The target is an ASCH domain-containing protein from Chryseobacterium, and the sequence here may cover just one of its domains. The site of interest spans several strands and nearby loops, where charged and hydrophobic side chains lie together.

Target sequence: MSILTLQIKKEHLDNILSGKKKEEFREIRPNTSKKYIEYFDPGDGEGEDVRPKDYKKIQFFNGYTKDRPEIVIEIKAAEIEYIIDKEGNFVEYEENGQTFLTAQMVYSLGKIISKKNI

Starting design, a 94-residue minibinder: QLNFPFSPRLRFRLGAKEFRREVAEELRRSGLSADEIAEEEAIALRALEALPKLAARGRPVRVRVVDDDGVDFVVSAGTEDDDEFFEFRRLRRQ

All structures and binding effects described here are computed, and none has been measured. Each trial mutates the running best, initially the starting design. Residues belong to the binder unless marked as the target's.

Problem 1. Does the variant with Phe4 to Tyr and Arg46 to Tyr outperform the running best at binding?

Solution. No, it is predicted to underperform. Loop position 4 gains a hydroxyl, and position 46 in the second helix trades a positive charge for an aromatic ring. Neither design can be placed reliably on the target, so contacts offer no explanation.

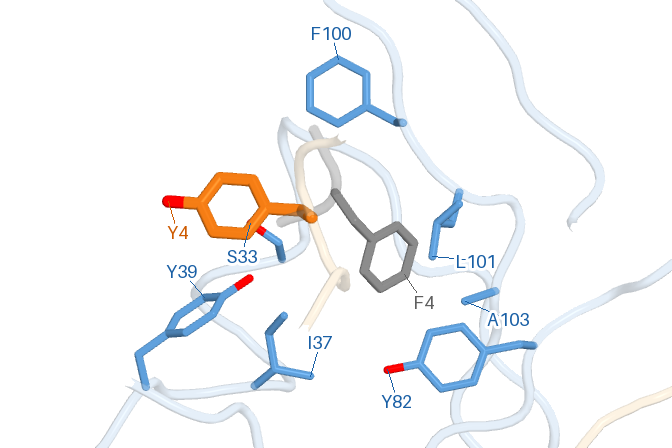
Phe4 to Tyr near target Tyr39, Tyr82 and Phe100, with the old side chain gray, the new one orange and target residues blue. Here and below, any dashes link polar atoms that lie close in one sampled model; the text counts only contacts that most of the models share.

Problem 2. Do Leu54 to Met, Arg62 to Tyr and Asp67 to Gln tighten or loosen the modelled complex?

Solution. They loosen it in the model. The second helix gains a flexible hydrophobic side chain and the second strand loses two charges, with the binder's placement still uncertain.

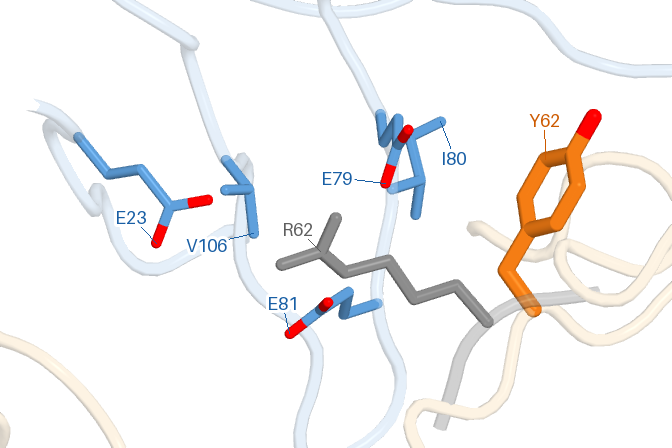
Arg62 to Tyr, with target Glu23, Glu79 and Glu81.

Problem 3. How is binding affected by Phe4 to Asn and Arg64 to Tyr?

Solution. Negatively, by prediction. A loop aromatic becomes small and polar, while a second-strand charge becomes aromatic. No dependable binding arrangement emerges to show which matters.

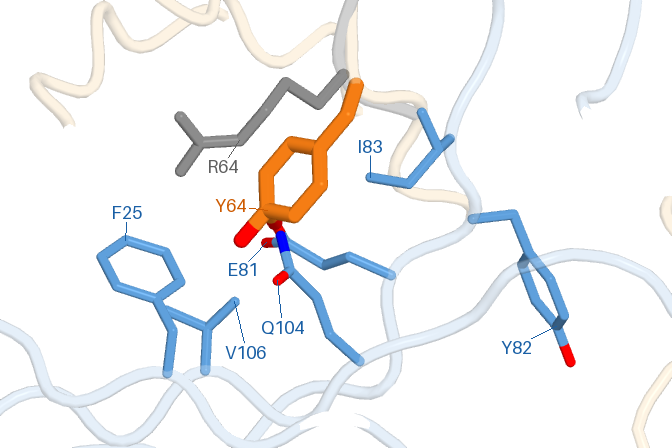
Arg64 to Tyr, with target Phe25, Glu81 and Ile83.

Problem 4. Would Pro5 to Leu and Arg64 to Tyr make the binder better?

Solution. Probably not; predicted binding is worse. Leucine removes proline's constraint on the loop, and the placement stays unresolved. Both variants carrying Tyr64 fare worse, but neither tests it alone.

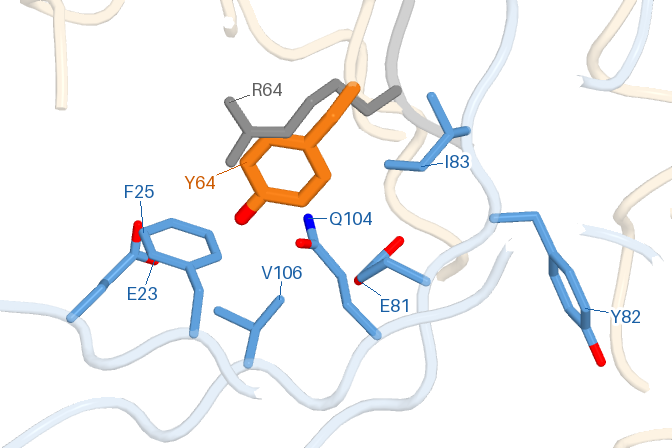
Arg64 to Tyr, with target Glu23, Glu81 and Ile83.

Problem 5. Does the variant with Ile43 to Asp and Arg59 to Ala outperform the running best?

Solution. No, it is predicted to underperform. A hydrophobic residue in the second helix turns acidic, and a loop arginine shrinks to a methyl side chain. There are no trustworthy contacts to compare.

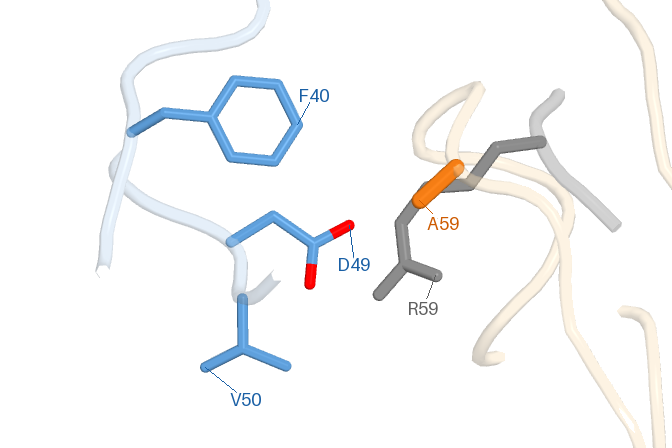
Arg59 to Ala, with target Phe40, Asp49 and Val50.

Problem 6. Do Arg9 to Tyr and Leu54 to Tyr tighten or loosen the complex?

Solution. Neither; modelled binding is about the same. Tyr54 does find a definite partner, resting against the ring of target Phe90, while Tyr9 in the first strand makes no lasting contact. The starting design remains the running best.

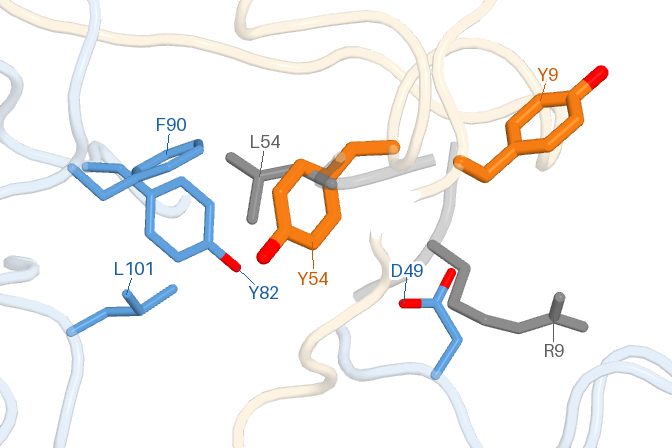
Leu54 to Tyr and Arg9 to Tyr, with target Tyr82 and Phe90 and the old binder superimposed on the new.

Problem 7. How is binding affected by Ile43 to Leu and Arg62 to Val?

Solution. Negatively, in the prediction. Position 43 stays hydrophobic with different branching, and position 62 loses its reach and charge. Without a settled placement, the cause remains open.

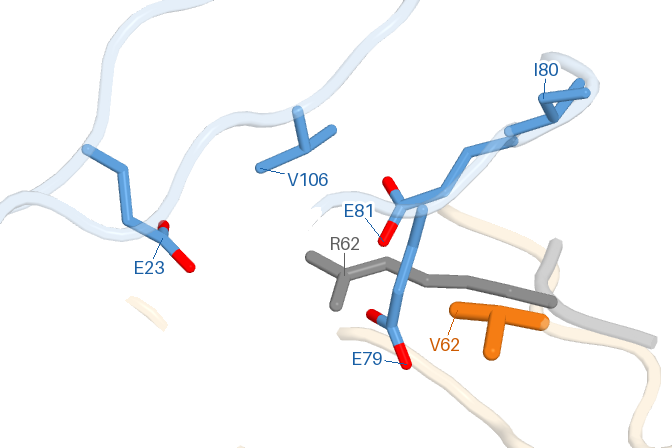
Arg62 to Val, with target Glu23, Glu79 and Glu81.

Problem 8. Would Arg46 to Asn and Ala56 to Arg make the binder better?

Solution. Probably, yes: predicted binding is far better, and both mutations are carried forward. The binder now has a well-defined position. Asn46 hydrogen-bonds to the backbone of target Lys86 and lies against target Glu87. In the loop after the second helix, Arg56 forms a salt bridge with target Asp44, hydrogen-bonds to the backbone of target Gly47 and Glu48, and touches target Asp49.

A long, positive side chain plausibly suits this acidic stretch much better than alanine does, although the trial cannot divide the credit between the two mutations.

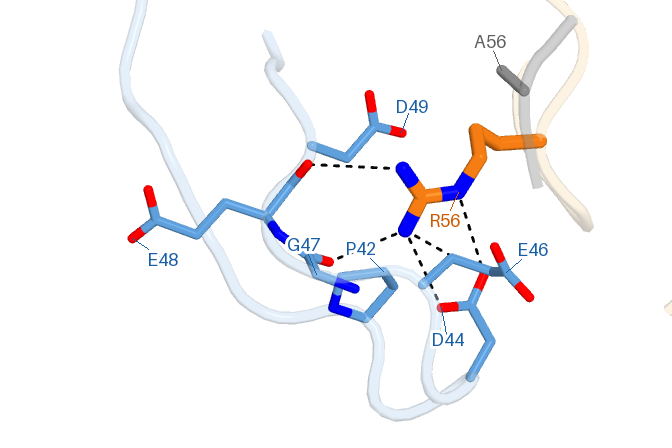
Ala56 to Arg, with target Asp44, Gly47, Glu48 and Asp49.

Problem 9. Does the variant with Arg62 to Asn, Val66 to Leu and Arg89 to Asn outperform the running best?

Solution. No, it is predicted to underperform by a wide margin. In the running best, Arg62 forms salt bridges with target Glu23, Glu79 and Glu81, Arg89 in the fourth strand also pairs with target Glu23, and Val66 rests on target Ile83. The variant has no reliable placement. Removing two positive charges from beside this acidic cluster is a likely cause, though Leu66 may contribute.

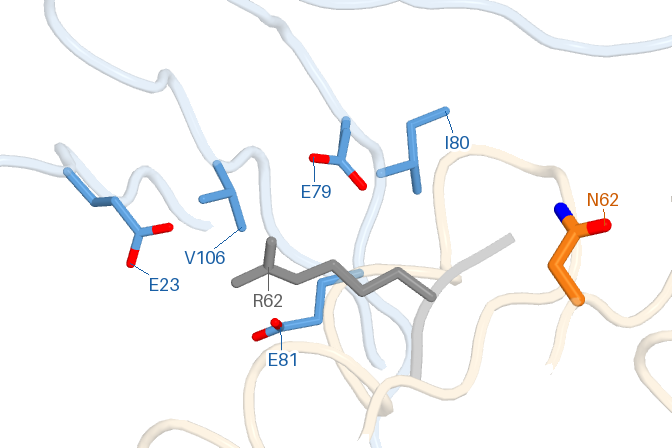
Arg62 to Asn, superimposed on the earlier complex, with target Glu23, Glu79 and Glu81.

Problem 10. Do Asn46 to Tyr and Val66 to Leu tighten or loosen the complex?

Solution. They greatly loosen the modelled complex. Its geometry becomes uncertain, including the hydrogen bond from position 46 to target Lys86 and the packing of position 66 against target Ile83. Tyrosine may be too bulky to replace asparagine, or leucine may suit the strand less than valine. Leu66 appears in two large setbacks, but never alone.

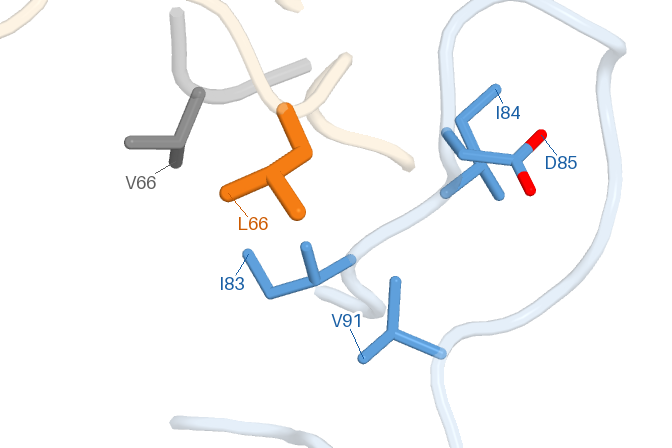
Val66 to Leu, with target Ile83, Ile84 and Asp85.

Problem 11. How is binding affected by Arg59 to Pro and Arg62 to His?

Solution. Negatively, by prediction, and the binder shifts. Pro59 exchanges a salt bridge with target Asp49 for packing against target Phe40 and Arg51. His62 keeps a backbone hydrogen bond to target Tyr82 but loses the salt bridges to the glutamate cluster, while Arg89 switches from target Glu23 to target Glu79. Histidine, shorter and mostly neutral, probably complements these acids less well.

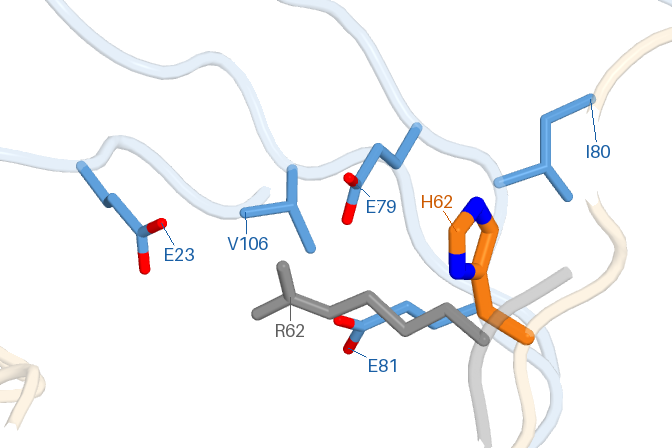
Arg62 to His, with target Glu23, Glu79 and Glu81.

Problem 12. Would Pro8 to Leu, Leu54 to Val and Phe73 to Tyr make the binder better?

Solution. Probably, yes; predicted binding improves, and all three join the running best. Val54 sits against target Tyr82 and Phe90 as leucine did, and strand positions 8 and 73 have no steady target partner before or after. Elsewhere, Glu39 gains a salt bridge with target Lys86, Ala50 trades target Gly88 for target Phe90, and Arg56 hydrogen-bonds to the backbone of target Glu46. The smaller valine may let the helix settle differently, but its effect is not isolated.

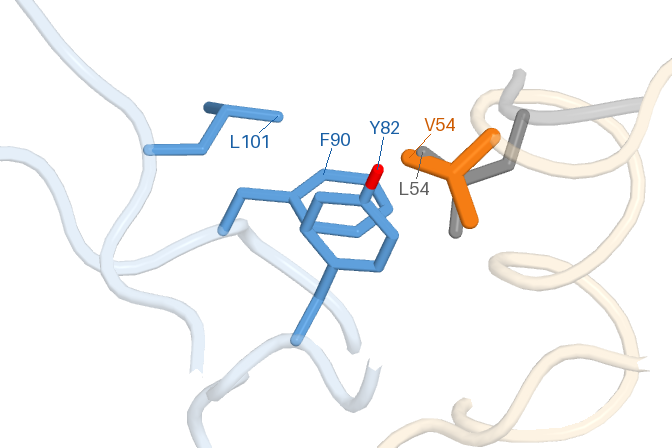
Leu54 to Val, with target Tyr82, Phe90 and Leu101.

Problem 13. Does the variant with Glu39 to Asp, Ala50 to Asp and Arg56 to Lys outperform the running best?

Solution. No, it is predicted to bind far worse, with no dependable placement. Ala50 lies against target Ile84 and Phe90, a hydrophobic surface where burying aspartate is probably costly. The other mutations keep their charges but shorten the side chains reaching target Lys86 and Asp49, which could also matter.

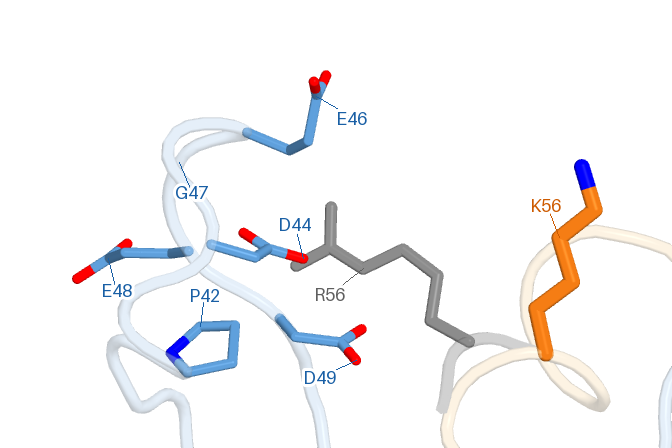
Arg56 to Lys, superimposed on the earlier complex, with target Asp44, Glu46 and Asp49.

Problem 14. Do Val61 to Leu, Arg62 to His and Arg64 to Asn tighten or loosen the complex?

Solution. They loosen the modelled complex severely, leaving its arrangement unresolved. All three lie on the second strand, whose backbone pairs with target Ile80, Tyr82 and Ile84 in the running best. There, Val61 touches target Tyr82, Arg62 engages the glutamate cluster, and Arg64 lies along target Ile83 while forming a salt bridge with target Glu81. Losing both arginines likely removes the attraction that supports this strand pairing.

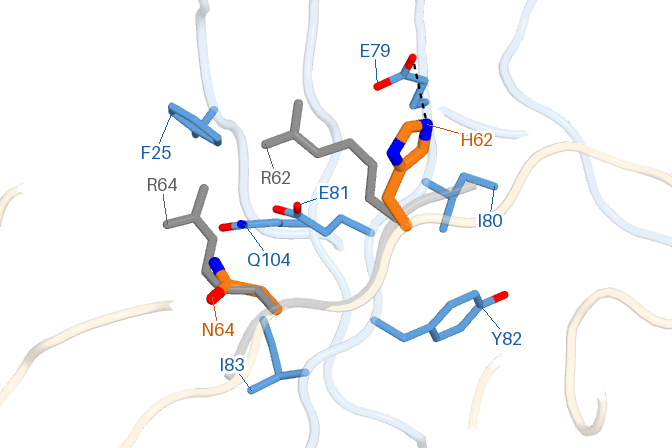
Arg62 to His and Arg64 to Asn, with target Glu79, Glu81, Tyr82 and Ile83.

Problem 15. How is binding affected by Glu39 to Thr, Arg56 to Lys and Arg57 to Glu?

Solution. It isn't, really: the prediction is about level, and the running best stands. Thr39 gives up the salt bridge with target Lys86. Lys56 pairs with target Asp44 in place of arginine's bonds to target Asp49 and the nearby backbone, and position 57 remains without a partner. Pro60 gains a backbone hydrogen bond to target Ile80, which may help offset the losses. Since Lys56 is tolerated here, Asp50 becomes the stronger suspect in trial 13.

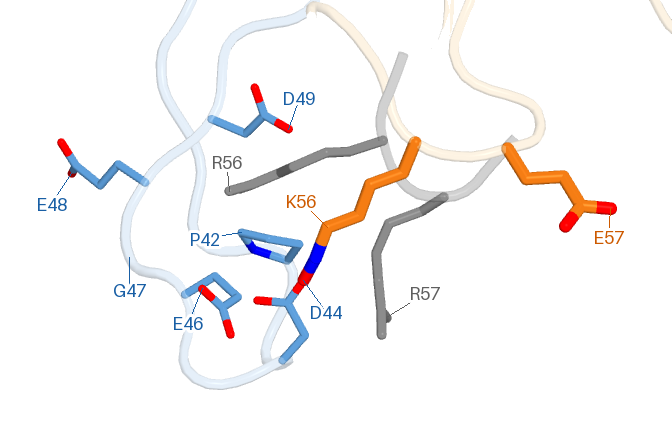
Arg56 to Lys and Arg57 to Glu, with target Asp44, Glu46 and Asp49.

Problem 16. Would Glu39 to Trp and Val65 to Phe make the binder better?

Solution. Probably not; predicted binding is far worse. Trp39 touches target Lys86 but cannot form glutamate's salt bridge, while Phe65 meets target Ile84, Asp85 and Lys86 as valine did. Asp67 also loses its salt bridge with target Lys86, and Ala50 parts from target Ile84. The added bulk may push these neighbors out of contact.

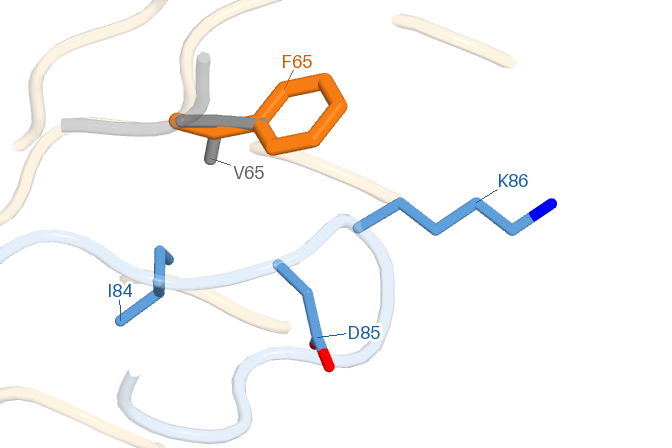
Val65 to Phe, with target Ile84, Asp85 and Lys86.

Problem 17. Does the variant with Pro52 to Met, Arg57 to Pro and Arg59 to Leu outperform the running best?

Solution. Yes, it is predicted to outperform, and all three are kept. Arg59 had a salt bridge with target Asp49 and a hydrogen bond to the backbone of target Val50; Leu59 instead nestles against target Phe40, Asp49 and Arg51. Pro57 newly touches target Asp44, and Pro60 gains a backbone hydrogen bond to target Ile80. Position 52 has no steady contact either way, though removing proline may stabilize the helix. Packing, backbone shape or both could explain the gain.

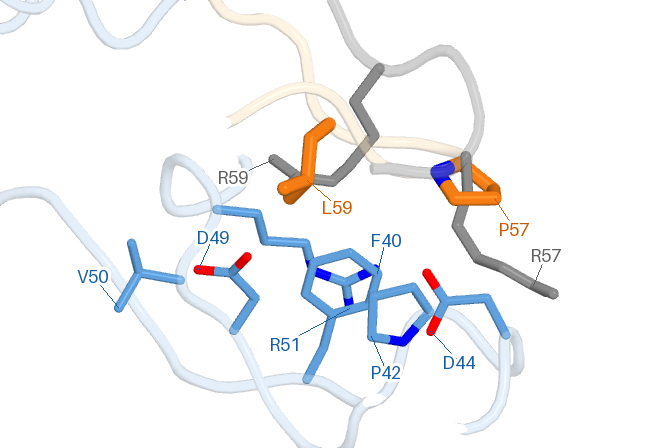
Arg59 to Leu and Arg57 to Pro, with target Phe40, Asp44, Asp49 and Arg51.

Problem 18. Do Ser76 to Glu and Phe86 to Ile tighten or loosen the complex?

Solution. They tighten it in the model, giving a new running best. Ser76 in the third strand only grazes target Glu79, whereas Glu76 lies against it, bringing like charges together. Position 86 has no steady contact in either form. Arg62 regains packing against target Glu79 and Val65 against target Asp85, while Arg56 and Pro57 lose some loop contacts. Given the expected repulsion, the contacts do not readily explain the improvement.

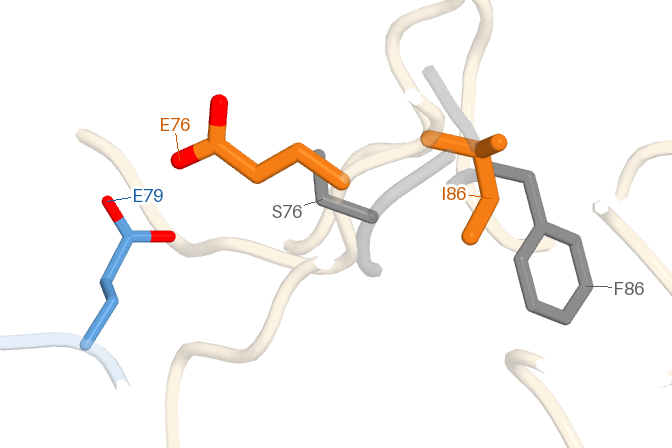
Ser76 to Glu and Phe86 to Ile, with target Glu79.

Problem 19. How is binding affected by Ala16 to Glu, Val23 to Ile and Asp72 to Pro?

Solution. Very negatively, by prediction. None of these positions holds a target contact before or after. Val66 gains a backbone hydrogen bond to target Ile84, while Arg62 and Val65 lose the packing they had just regained, changes that seem too small to explain the drop. Proline may disrupt the third strand, or the two first-helix mutations may disturb the fold.

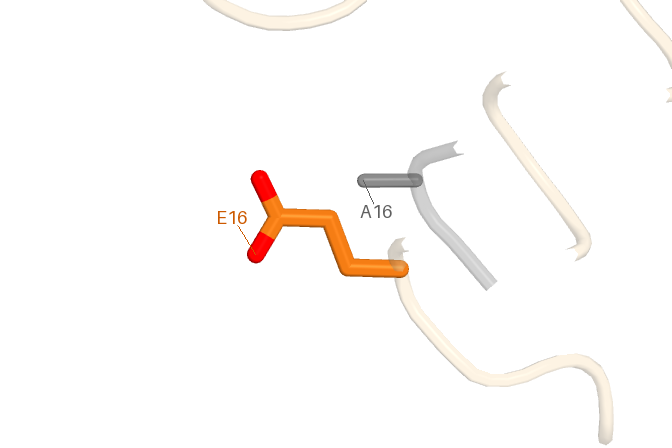
Ala16 to Glu, with no target residue near enough to be drawn.

The overall best is the design from trial 18, which also carries the mutations from trials 8, 12 and 17 and is predicted to bind far better than the start.

Final sequence: QLNFPFSLRLRFRLGAKEFRREVAEELRRSGLSADEIAEEEAIALNALEALMKVARPGLPVRVRVVDDDGVDYVVEAGTEDDDEFIEFRRLRRQ

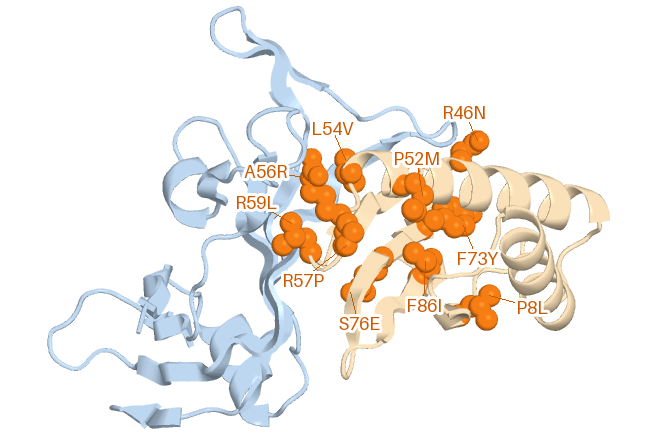
The final complex, with the target pale blue, the binder pale orange and side chains that differ from the start as orange spheres.

For this target, the predictions favor a binder strand that pairs with the backbone of target Ile80, Tyr82 and Ile84. Long, positive Arg62 and Arg64 face the target's glutamates, while compact valines at 61, 63, 65 and 66 cover target Tyr82, Ile83 and Ile84. In the second helix, they favor small hydrophobic residues at 50 and 54 against target Phe90, and Asn46 bonding to the backbone of target Lys86. Glu39 and Asp67 complement that lysine's charge, although Glu39 appears replaceable. In the loop, they favor a positive residue at 56 for target Asp44 and Asp49, with Leu59 against target Phe40.

The predictions disfavor combinations that remove the strand arginines, put an acid at 50, enlarge 39 and 65 or 46 and 66, or place proline at 72. Because every trial combines mutations, each preference at a single position remains an inference.